# Side-chain swaps in a minibinder against a halobacterial output domain

Target: MRRRVTDGGNSVDPTDRTAVRDHLERFSGSGTVTETDDGTLRADFSGRTHVAVAPDGTLDTGMPLHSFAGTPERLVFDHDSGELRAELDGESVYVFRRP

Starting binder: SHFKSARDLLEHIKDALEDFLEELKEMPEEVDWYKKVLIDYLKEVLPKMDRYGAPQFVQNQAEYILNEIDGMTADELIKEVESLVDAIKEAIN

Here is the predicted structure of the unmutated complex.
């Protein structure tokens, strides 16, 4: 693997619970992330949409027009632009946009 | 994505856009967010429409929306997306 491909702090293993929680809280705001009984971490955006990441790394979002059902290899948070990208095989296959 | 034909692709796009319209009509004050979502979607599906041979008038309306969307009001966006849905319905018929 190329050393520099995804070594930024914003590129996250979706099964890394601590990293996912920290990035989701920064992305949606401190105190906006909850954990369900099955361990899914959920960020809610004022009831308009959500991002949920299950313990196995499965991503679920409420953004219109796009269904994403899958287990990406990486989650990439761009906190400045409000974009969360799901990557599979080194390729962005989904973009969530924070309201 | 795996589509059998232009018709199959266009039916999926039509259904997605109808749901989008329903949501935008309920929350037009969020139009700037809906614009970003729609831009991503149209950029994704336009190459598919070309690859599967969708009629040019459908592709032209989608491209028009992409070119003009930044300046649209919520009402204008609704109108133009409804026109795209109508174009798709005509192409399917």
């Amino acid at each position: 693997m190329r050393r520099r491909v995804t070594d930024g702090g914003n590129s996250v293993d979706p099964t890394d619970r601590t990293a996912v929680r920290d990035h989701l809280e920064r992305f949606s705001g401190s105190g906006t992330v909850t954990e369900t009984d099955d361990g899914t971490l959920r960020a809610d955006f004022s009831g308009r949409t959500h991002v949920a990441v299950a313990p196995d790394g499965t991503l679920d979002t409420g953004m219109p027009l796009h269904s994403f059902a899958g287990t990406p290899e990486r989650l990439v948070f761009d906190h400045d632009s409000g974009e969360l990208r799901a990557e599979l095989d080194g390729e962005s296959v989904y973009v969530f946009r924070r309201p | 994505s795996h589509f059998k034909s232009a018709r199959d692709l266009l039916e999926h796009i039509k259904d997605a856009l109808e749901d989008f319209l329903e949501e935008l009509k309920e929350m037009p004050e969020e139009v700037d967010w809906y614009k970003k979502v729609l831009i991503d979607y149209l950029k994704e599906v336009l190459p598919k429409m070309d690859r599967y041979g969708a009629p040019q008038f459908v592709q032209n309306q989608a491209e028009y929306i992409l070119n003009e969307i930044d300046g649209m009001t919520a009402d204008e966006l609704i109108k133009e997306v409804e026109s795209l849905v109508d174009a798709i319905k005509e192409a399917i018929n």

The target is a halobacterial output domain-containing protein from Halobacteriales. Its site combines strand residues Ser46, Thr49, Met63, His66 and Arg97 with loop residues Arg48, Pro64, Leu65, Arg98 and Pro99. Met63, Pro64 and Leu65 form a hydrophobic patch, while the arginines offer partners for acidic side chains. The 93-residue binder meets this surface with helix 1, helix 2 and the loop between them.

All structures and binding effects here come from computation, not measurement. Each mutant is built on and compared with the template, meaning the best binder up to that point.

## Mutant 1

Three swaps go into binder helix 2: lysine 36 to valine, leucine 38 to phenylalanine and glutamate 44 to alanine. The old residues only graze target Arg97, Leu65 and His66, respectively.

In simulations of the complex, this mutant is predicted to bind less favorably than the starting design, which remains the template. The mutant has no reliable binding position, so contacts can't explain the loss.

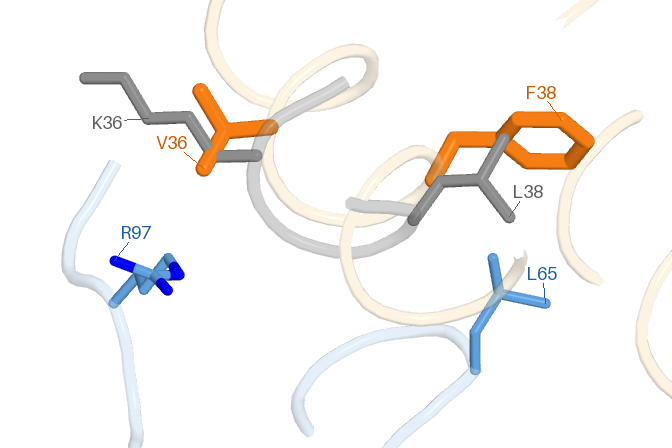
Lysine 36 to valine and leucine 38 to phenylalanine near Leu65 and Arg97, with old side chains gray, new ones orange and target residues blue. Dashes in these pictures mark polar contacts in a single prediction; a bond that most other predictions lack is treated as absent in the text.

## Mutant 2

The swaps are phenylalanine 20 to tyrosine, tryptophan 33 to tyrosine and lysine 36 to valine. In helix 1, Phe20 rests on target Leu65. In helix 2, Trp33 lies against target Thr49, Pro64 and Pro99 and hydrogen-bonds to the backbone of Arg97, a residue Lys36 brushes.

Here's my read on the prediction: probably a large gain in affinity. This becomes the template.

Tyr20 keeps the Leu65 contact, and Val36 stays marginal. Tyr33 keeps the hydrogen bond and sits against target Pro64, Arg97, Arg98 and Pro99. Binder Glu23 also leaves Pro64 to form a salt bridge with target Arg48. The smaller ring at 33 may seat better, though no swap is tested alone.

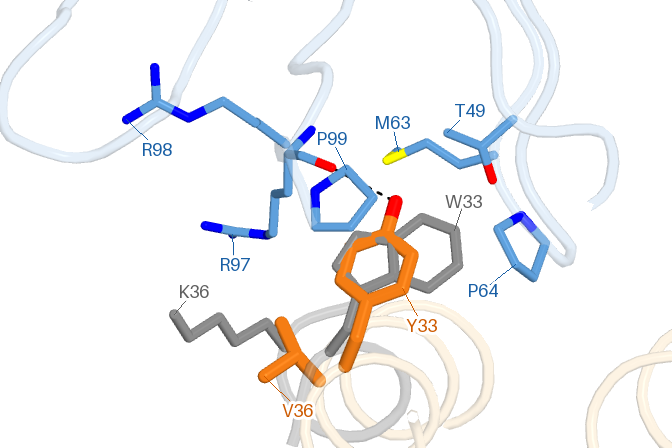
Tryptophan 33 to tyrosine and lysine 36 to valine, with target Thr49, Met63, Pro64 and Arg97 through Pro99.

## Mutant 3

Glutamate 22, valine 36 and valine 37 all go to glutamine. Glu22, in helix 1, pairs with target Arg48, and Val36 skims Arg97. Val37, in helix 2, contacts target Met63 and Pro64 and has a backbone hydrogen bond to His66.

Flagging this trio: predicted to be much looser than the template, so it is dropped. No dependable docking emerges. Losing a charge pair could hurt, as could fitting a longer side chain at 37.

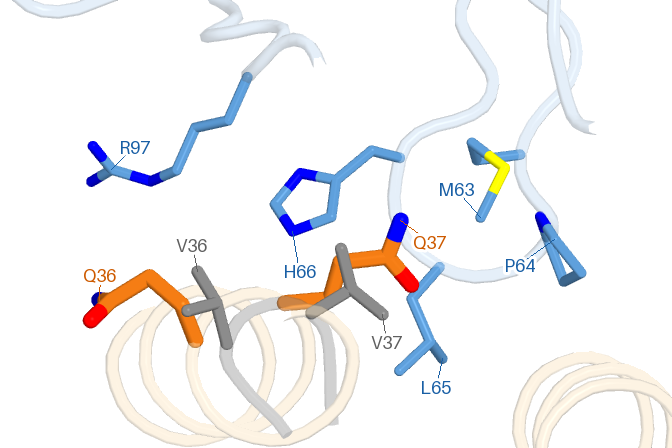
Valine 37 to glutamine and valine 36 to glutamine, with target Met63 through His66 and Arg97.

## Mutant 4

This is a single swap, valine 37 to asparagine, at the residue lying against target Met63 and Pro64.

Predicted affinity after the swap: improved. Asn37 joins the template.

It keeps Pro64 and the backbone hydrogen bond, and now leans on target His66 instead of Met63. Elsewhere, binder Asp19 gains contact with target Arg48, while binder Tyr41 loses His66. I infer that a compact polar group suits this border between the hydrophobic patch and the polar His66 and Arg97.

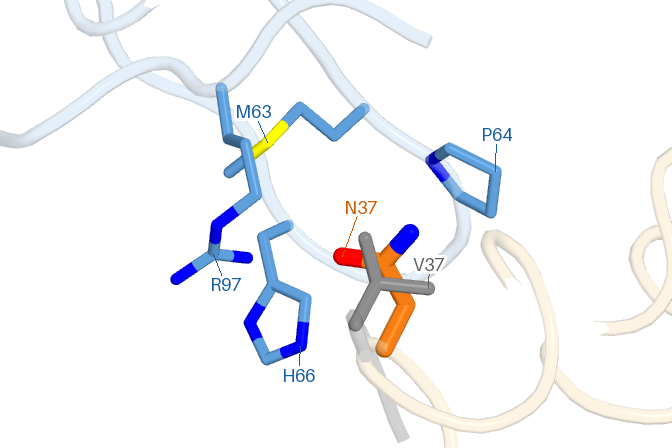
Valine 37 to asparagine, with target Met63, Pro64, His66 and Arg97.

## Mutant 5

Next come methionine 27 to arginine, tyrosine 34 to lysine and aspartate 40 to glutamate. Loop residue Met27 touches target Ser46 and Gly47. In helix 2, Tyr34 covers target Pro64, and Asp40 just reaches His66.

With these swaps, the complex is predicted to form far less readily, and the template stands. The model can't place the binder with certainty. Adding positive charges near an arginine-rich site is a plausible cause, as is removing a ring from Pro64.

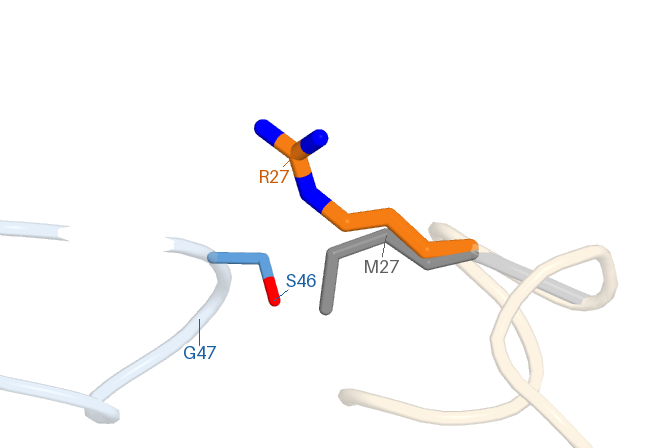
Methionine 27 to arginine, overlaid on the template's pose, with target Ser46 and Gly47.

## Mutant 6

Here we have tyrosine 20 to tryptophan, glutamate 23 to leucine and valine 36 to glutamate. Tyr20 spans target Pro64 and Leu65, helix 1 neighbor Glu23 bridges to Arg48, and Val36 grazes Arg97.

In simulations, this mutant is predicted to bind less favorably than the template and is set aside.

Trp20 holds Leu65 but loses Pro64. Leu23 nestles against target Gly47, Arg48 and Pro64, and Glu36 still hardly reaches Arg97. Both Glu23's and binder Asp19's salt bridges to Arg48 are gone, and the new nonpolar contact probably can't make up for them.

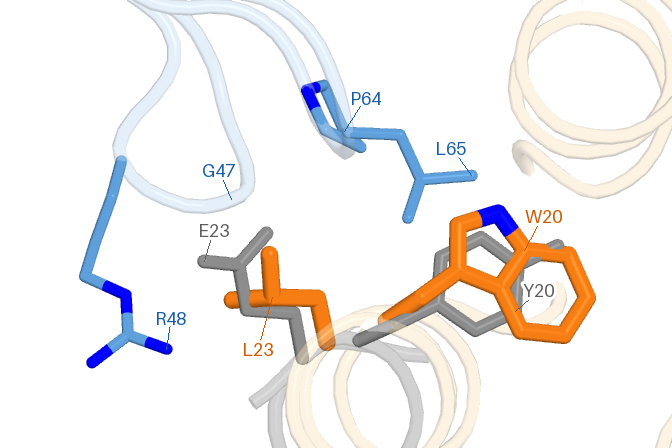
Glutamate 23 to leucine and tyrosine 20 to tryptophan, with target Gly47, Arg48, Pro64 and Leu65.

## Mutant 7

This mutant combines aspartate 19 to asparagine, glutamate 23 to arginine and tyrosine 34 to tryptophan. Both helix 1 acids form salt bridges with target Arg48, and Tyr34 sits on target Pro64.

My read on the modelled result: probably a large loss in affinity, so nothing carries forward. The binding geometry is unresolved. Neutralizing one acid and reversing the other likely turns attraction to Arg48 into repulsion, though the bulkier ring may contribute.

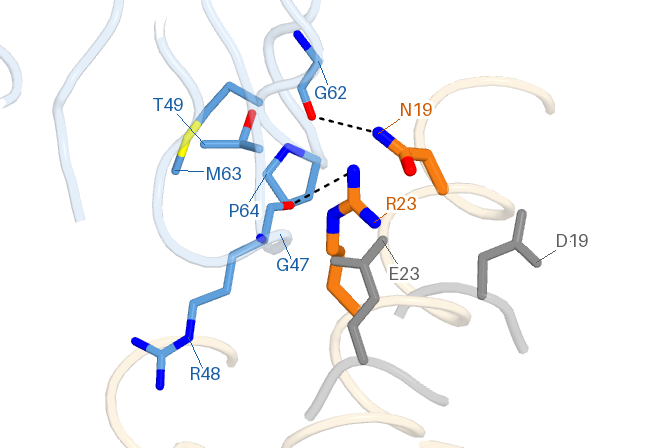
Glutamate 23 to arginine and aspartate 19 to asparagine, with target Gly47 through Thr49 and Gly62 through Pro64.

## Mutant 8

All the swaps are in helix 1: aspartate 19 to asparagine, tyrosine 20 to serine and glutamate 23 to alanine. The acids engage target Arg48, while the ring covers Pro64 and Leu65.

Flagging this set: expected to be far looser than the template, which stays. No trustworthy arrangement appears. Presumably helix 1 has little left to grip with once these charges and the ring are gone.

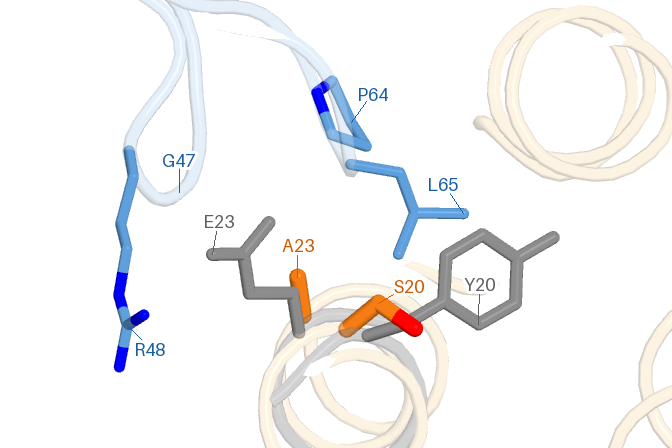
Tyrosine 20 to serine and glutamate 23 to alanine, overlaid on the template's pose, with target Gly47, Arg48, Pro64 and Leu65.

## Mutant 9

Helix 2 gets tyrosine 33 to serine, valine 36 to alanine and leucine 38 to methionine. Tyr33 contacts target Met63, Pro64 and Arg97 through Pro99, with a hydrogen bond to the Arg97 backbone. Val36 brushes Arg97, and Leu38 meets target Leu65.

Computed affinity after these swaps: sharply reduced. The template is unchanged, and the mutant has no settled position. My main suspect is Ser33, which is too short to fill the ring's space and unlikely to reach its hydrogen-bond partner.

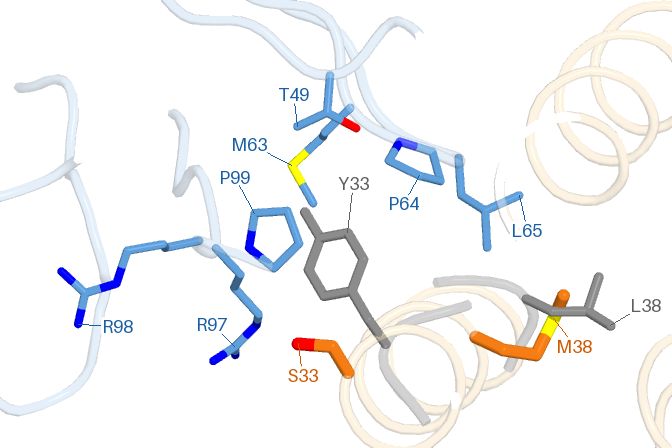
Tyrosine 33 to serine and leucine 38 to methionine, with target Thr49, Met63 through Leu65 and Arg97 through Pro99.

## Mutant 10

The swaps are alanine 16 to methionine, glutamate 23 to aspartate and leucine 38 to isoleucine. Ala16, in helix 1, skims target Leu65, Leu38 presses against it, and Glu23 pairs with target Arg48.

Upon these changes, the modelled complex forms much less readily, so they are discarded. There is no credible pose to inspect. Aspartate keeps the charge but may lack the reach, or the reshaped side chains may crowd Leu65.

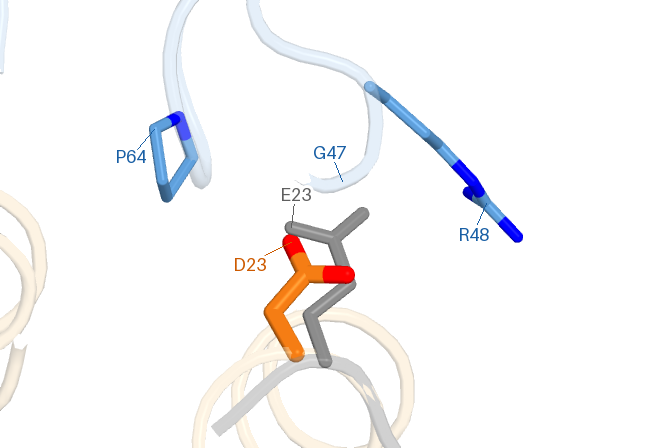
Glutamate 23 to aspartate, overlaid on the template's pose, with target Gly47, Arg48 and Pro64.

## Mutant 11

This one carries glutamate 30 to leucine, tyrosine 34 to phenylalanine and glutamate 80 to valine. Loop residue Glu30 grazes target Pro99, and Tyr34 rests on Pro64. Glu80, in helix 4, has no lasting target contact.

In simulations, the mutant is predicted to bind more favorably and becomes the template.

Leu30 lightly touches target Ser46 and Pro99, Phe34 keeps Pro64, and Val80 makes no steady contact. Binder Glu22 picks up a salt bridge with target Arg48. The hydroxyl at 34 looks dispensable, but these modest changes don't reveal which swap helps.

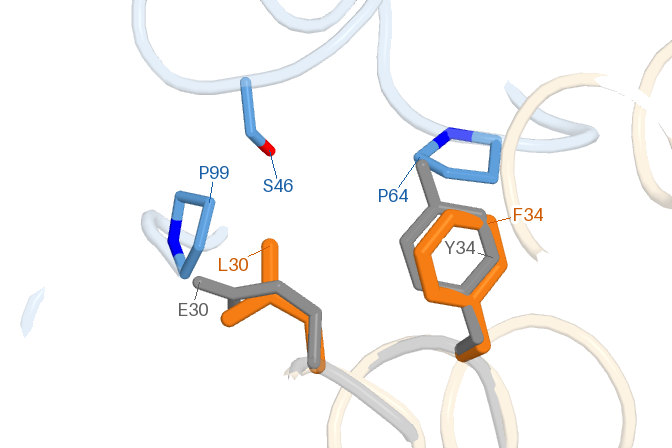
Glutamate 30 to leucine and tyrosine 34 to phenylalanine, with target Ser46, Pro64 and Pro99.

## Mutant 12

Helix 1 receives aspartate 19 to glutamate, tyrosine 20 to glutamate and glutamate 23 to lysine. Asp19 now only brushes target Arg48, Glu23 bridges to it, and Tyr20 lies across Pro64 and Leu65.

Here's my read on the computation: probably a steep drop in predicted affinity. The template holds, and this mutant's placement is uncertain. An acid on the hydrophobic patch and a lysine facing Arg48 both look like mismatches.

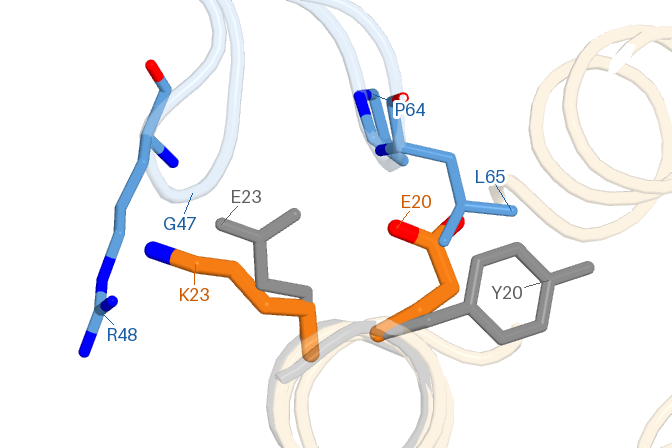
Glutamate 23 to lysine and tyrosine 20 to glutamate, overlaid on the template's pose, with target Gly47, Arg48, Pro64 and Leu65.

## Mutant 13

The swaps are glutamate 22 to glutamine, glutamate 23 to arginine and tyrosine 33 to tryptophan. Both glutamates pair with target Arg48, while Tyr33 sits among Met63, Pro64 and Arg97 through Pro99.

Flagging this combination: predicted to be far looser than the template, and not kept.

Gln22 loses steady contact. Arg23 touches target Pro64 and hydrogen-bonds to the backbones of Arg48 and Gly62. Trp33 keeps the hydrogen bond to Arg97 and reaches target Thr49, but binder Tyr20 and Asn37 both slip off Pro64. The new contacts apparently can't repay the lost salt bridges and disturbed packing.

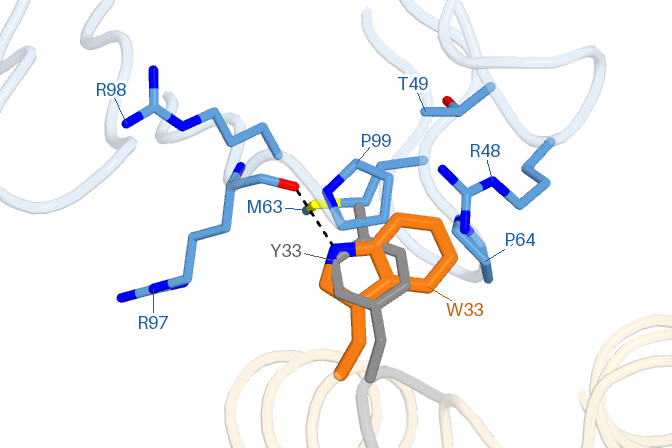
Tyrosine 33 to tryptophan, with target Arg48, Thr49, Met63, Pro64 and Arg97 through Pro99.

## Mutant 14

The only swap is lysine 48 to leucine in the binder's helix 2. This lysine makes no persistent contact with the target.

Predicted affinity after the swap: essentially unchanged, so the template keeps its lysine. Leu48 doesn't engage the target either, which probably explains the indifference.

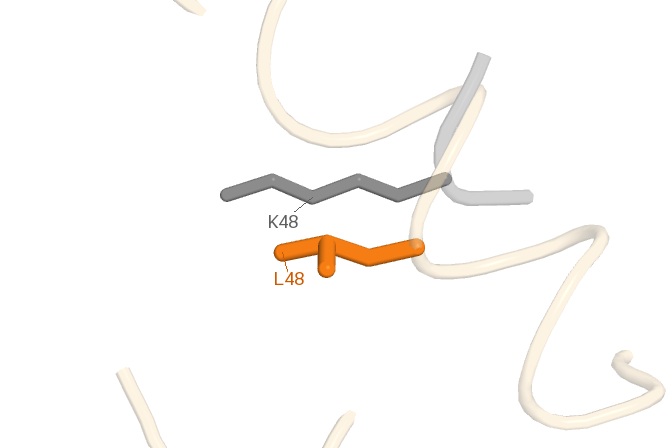
Lysine 48 to leucine on the binder, with no target residue near enough to draw.

## Mutant 15

Now it's leucine 30 to methionine, asparagine 37 to arginine and leucine 38 to phenylalanine. Leu30 skims target Ser46 and Pro99, and Leu38 meets Leu65. Asn37 touches target Pro64 and His66, keeps its backbone hydrogen bond, and in this template also hydrogen-bonds to Arg97.

With these swaps, the complex is expected to form far less readily, and they are dropped. No convincing pose results. Arg37 would put bulk and positive charge beside Arg97. Phe38 is suspect too, having also appeared in mutant 1.

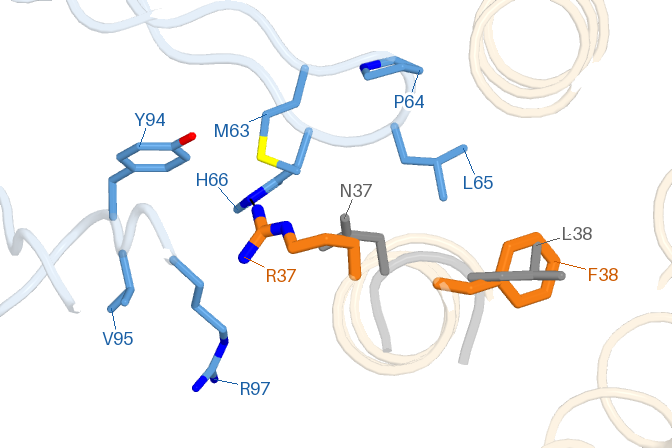
Asparagine 37 to arginine and leucine 38 to phenylalanine, with target Met63 through His66, Tyr94, Val95 and Arg97.

## Mutant 16

The swaps are tyrosine 20 to methionine, glutamate 23 to phenylalanine and aspartate 40 to asparagine. Tyr20 covers target Pro64 and Leu65, while Glu23 and Asp40 form salt bridges with target Arg48 and Arg97, respectively.

In simulations, this mutant is predicted to bind far less favorably, leaving the template in place. The model finds no firm orientation. Losing charge pairs on both sides of the patch is a likely cause, perhaps compounded by losing the ring at 20.

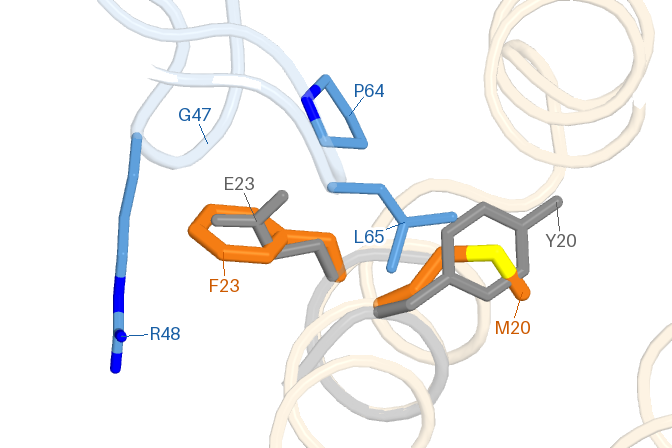
Glutamate 23 to phenylalanine and tyrosine 20 to methionine, overlaid on the template's pose, with target Gly47, Arg48, Pro64 and Leu65.

## What this target wants

The best design is mutant 11, predicted to bind far better than the start, with a confidently modelled interface. It carries Tyr20, Leu30, Tyr33, Phe34, Val36, Asn37 and Val80.

Final binder: SHFKSARDLLEHIKDALEDYLEELKEMPELVDYFKVNLIDYLKEVLPKMDRYGAPQFVQNQAEYILNEIDGMTADELIKVVESLVDAIKEAIN

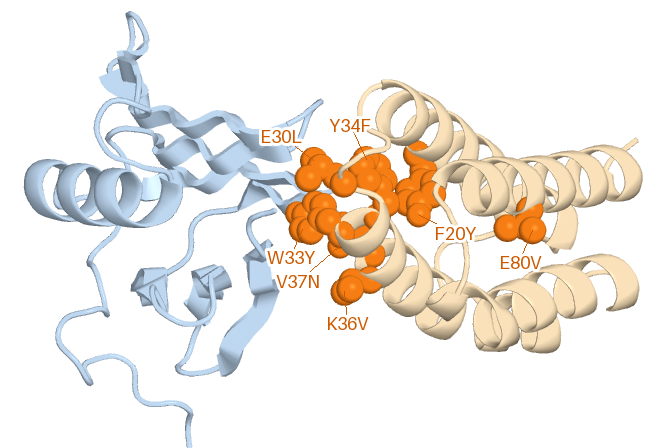
The whole final complex, with the target pale blue, the binder pale orange and side chains that differ from the start as orange spheres.

The predictions favor covering target Pro64 and Leu65 with rings and nonpolar side chains, here binder Tyr20, Phe34, Leu38 and Tyr41. At binder position 33, they favor a tyrosine that fits between Pro64 and Pro99 and hydrogen-bonds to the Arg97 backbone. At 37, they favor a compact asparagine beside target His66 and Arg97, the only predicted gain traced to a single swap.

Around that core, they favor acids: binder Glu22 and Glu23 for target Arg48, and Asp40 for target Arg97. Every mutant that replaces Glu23 is predicted to bind worse, even with aspartate, though each carries other swaps too.

With the same caveat about combined swaps, the predictions argue against positive charges facing the target's arginines, small or charged replacements for the rings at 20, 33 and 34, long side chains at 37, and replacing Leu38.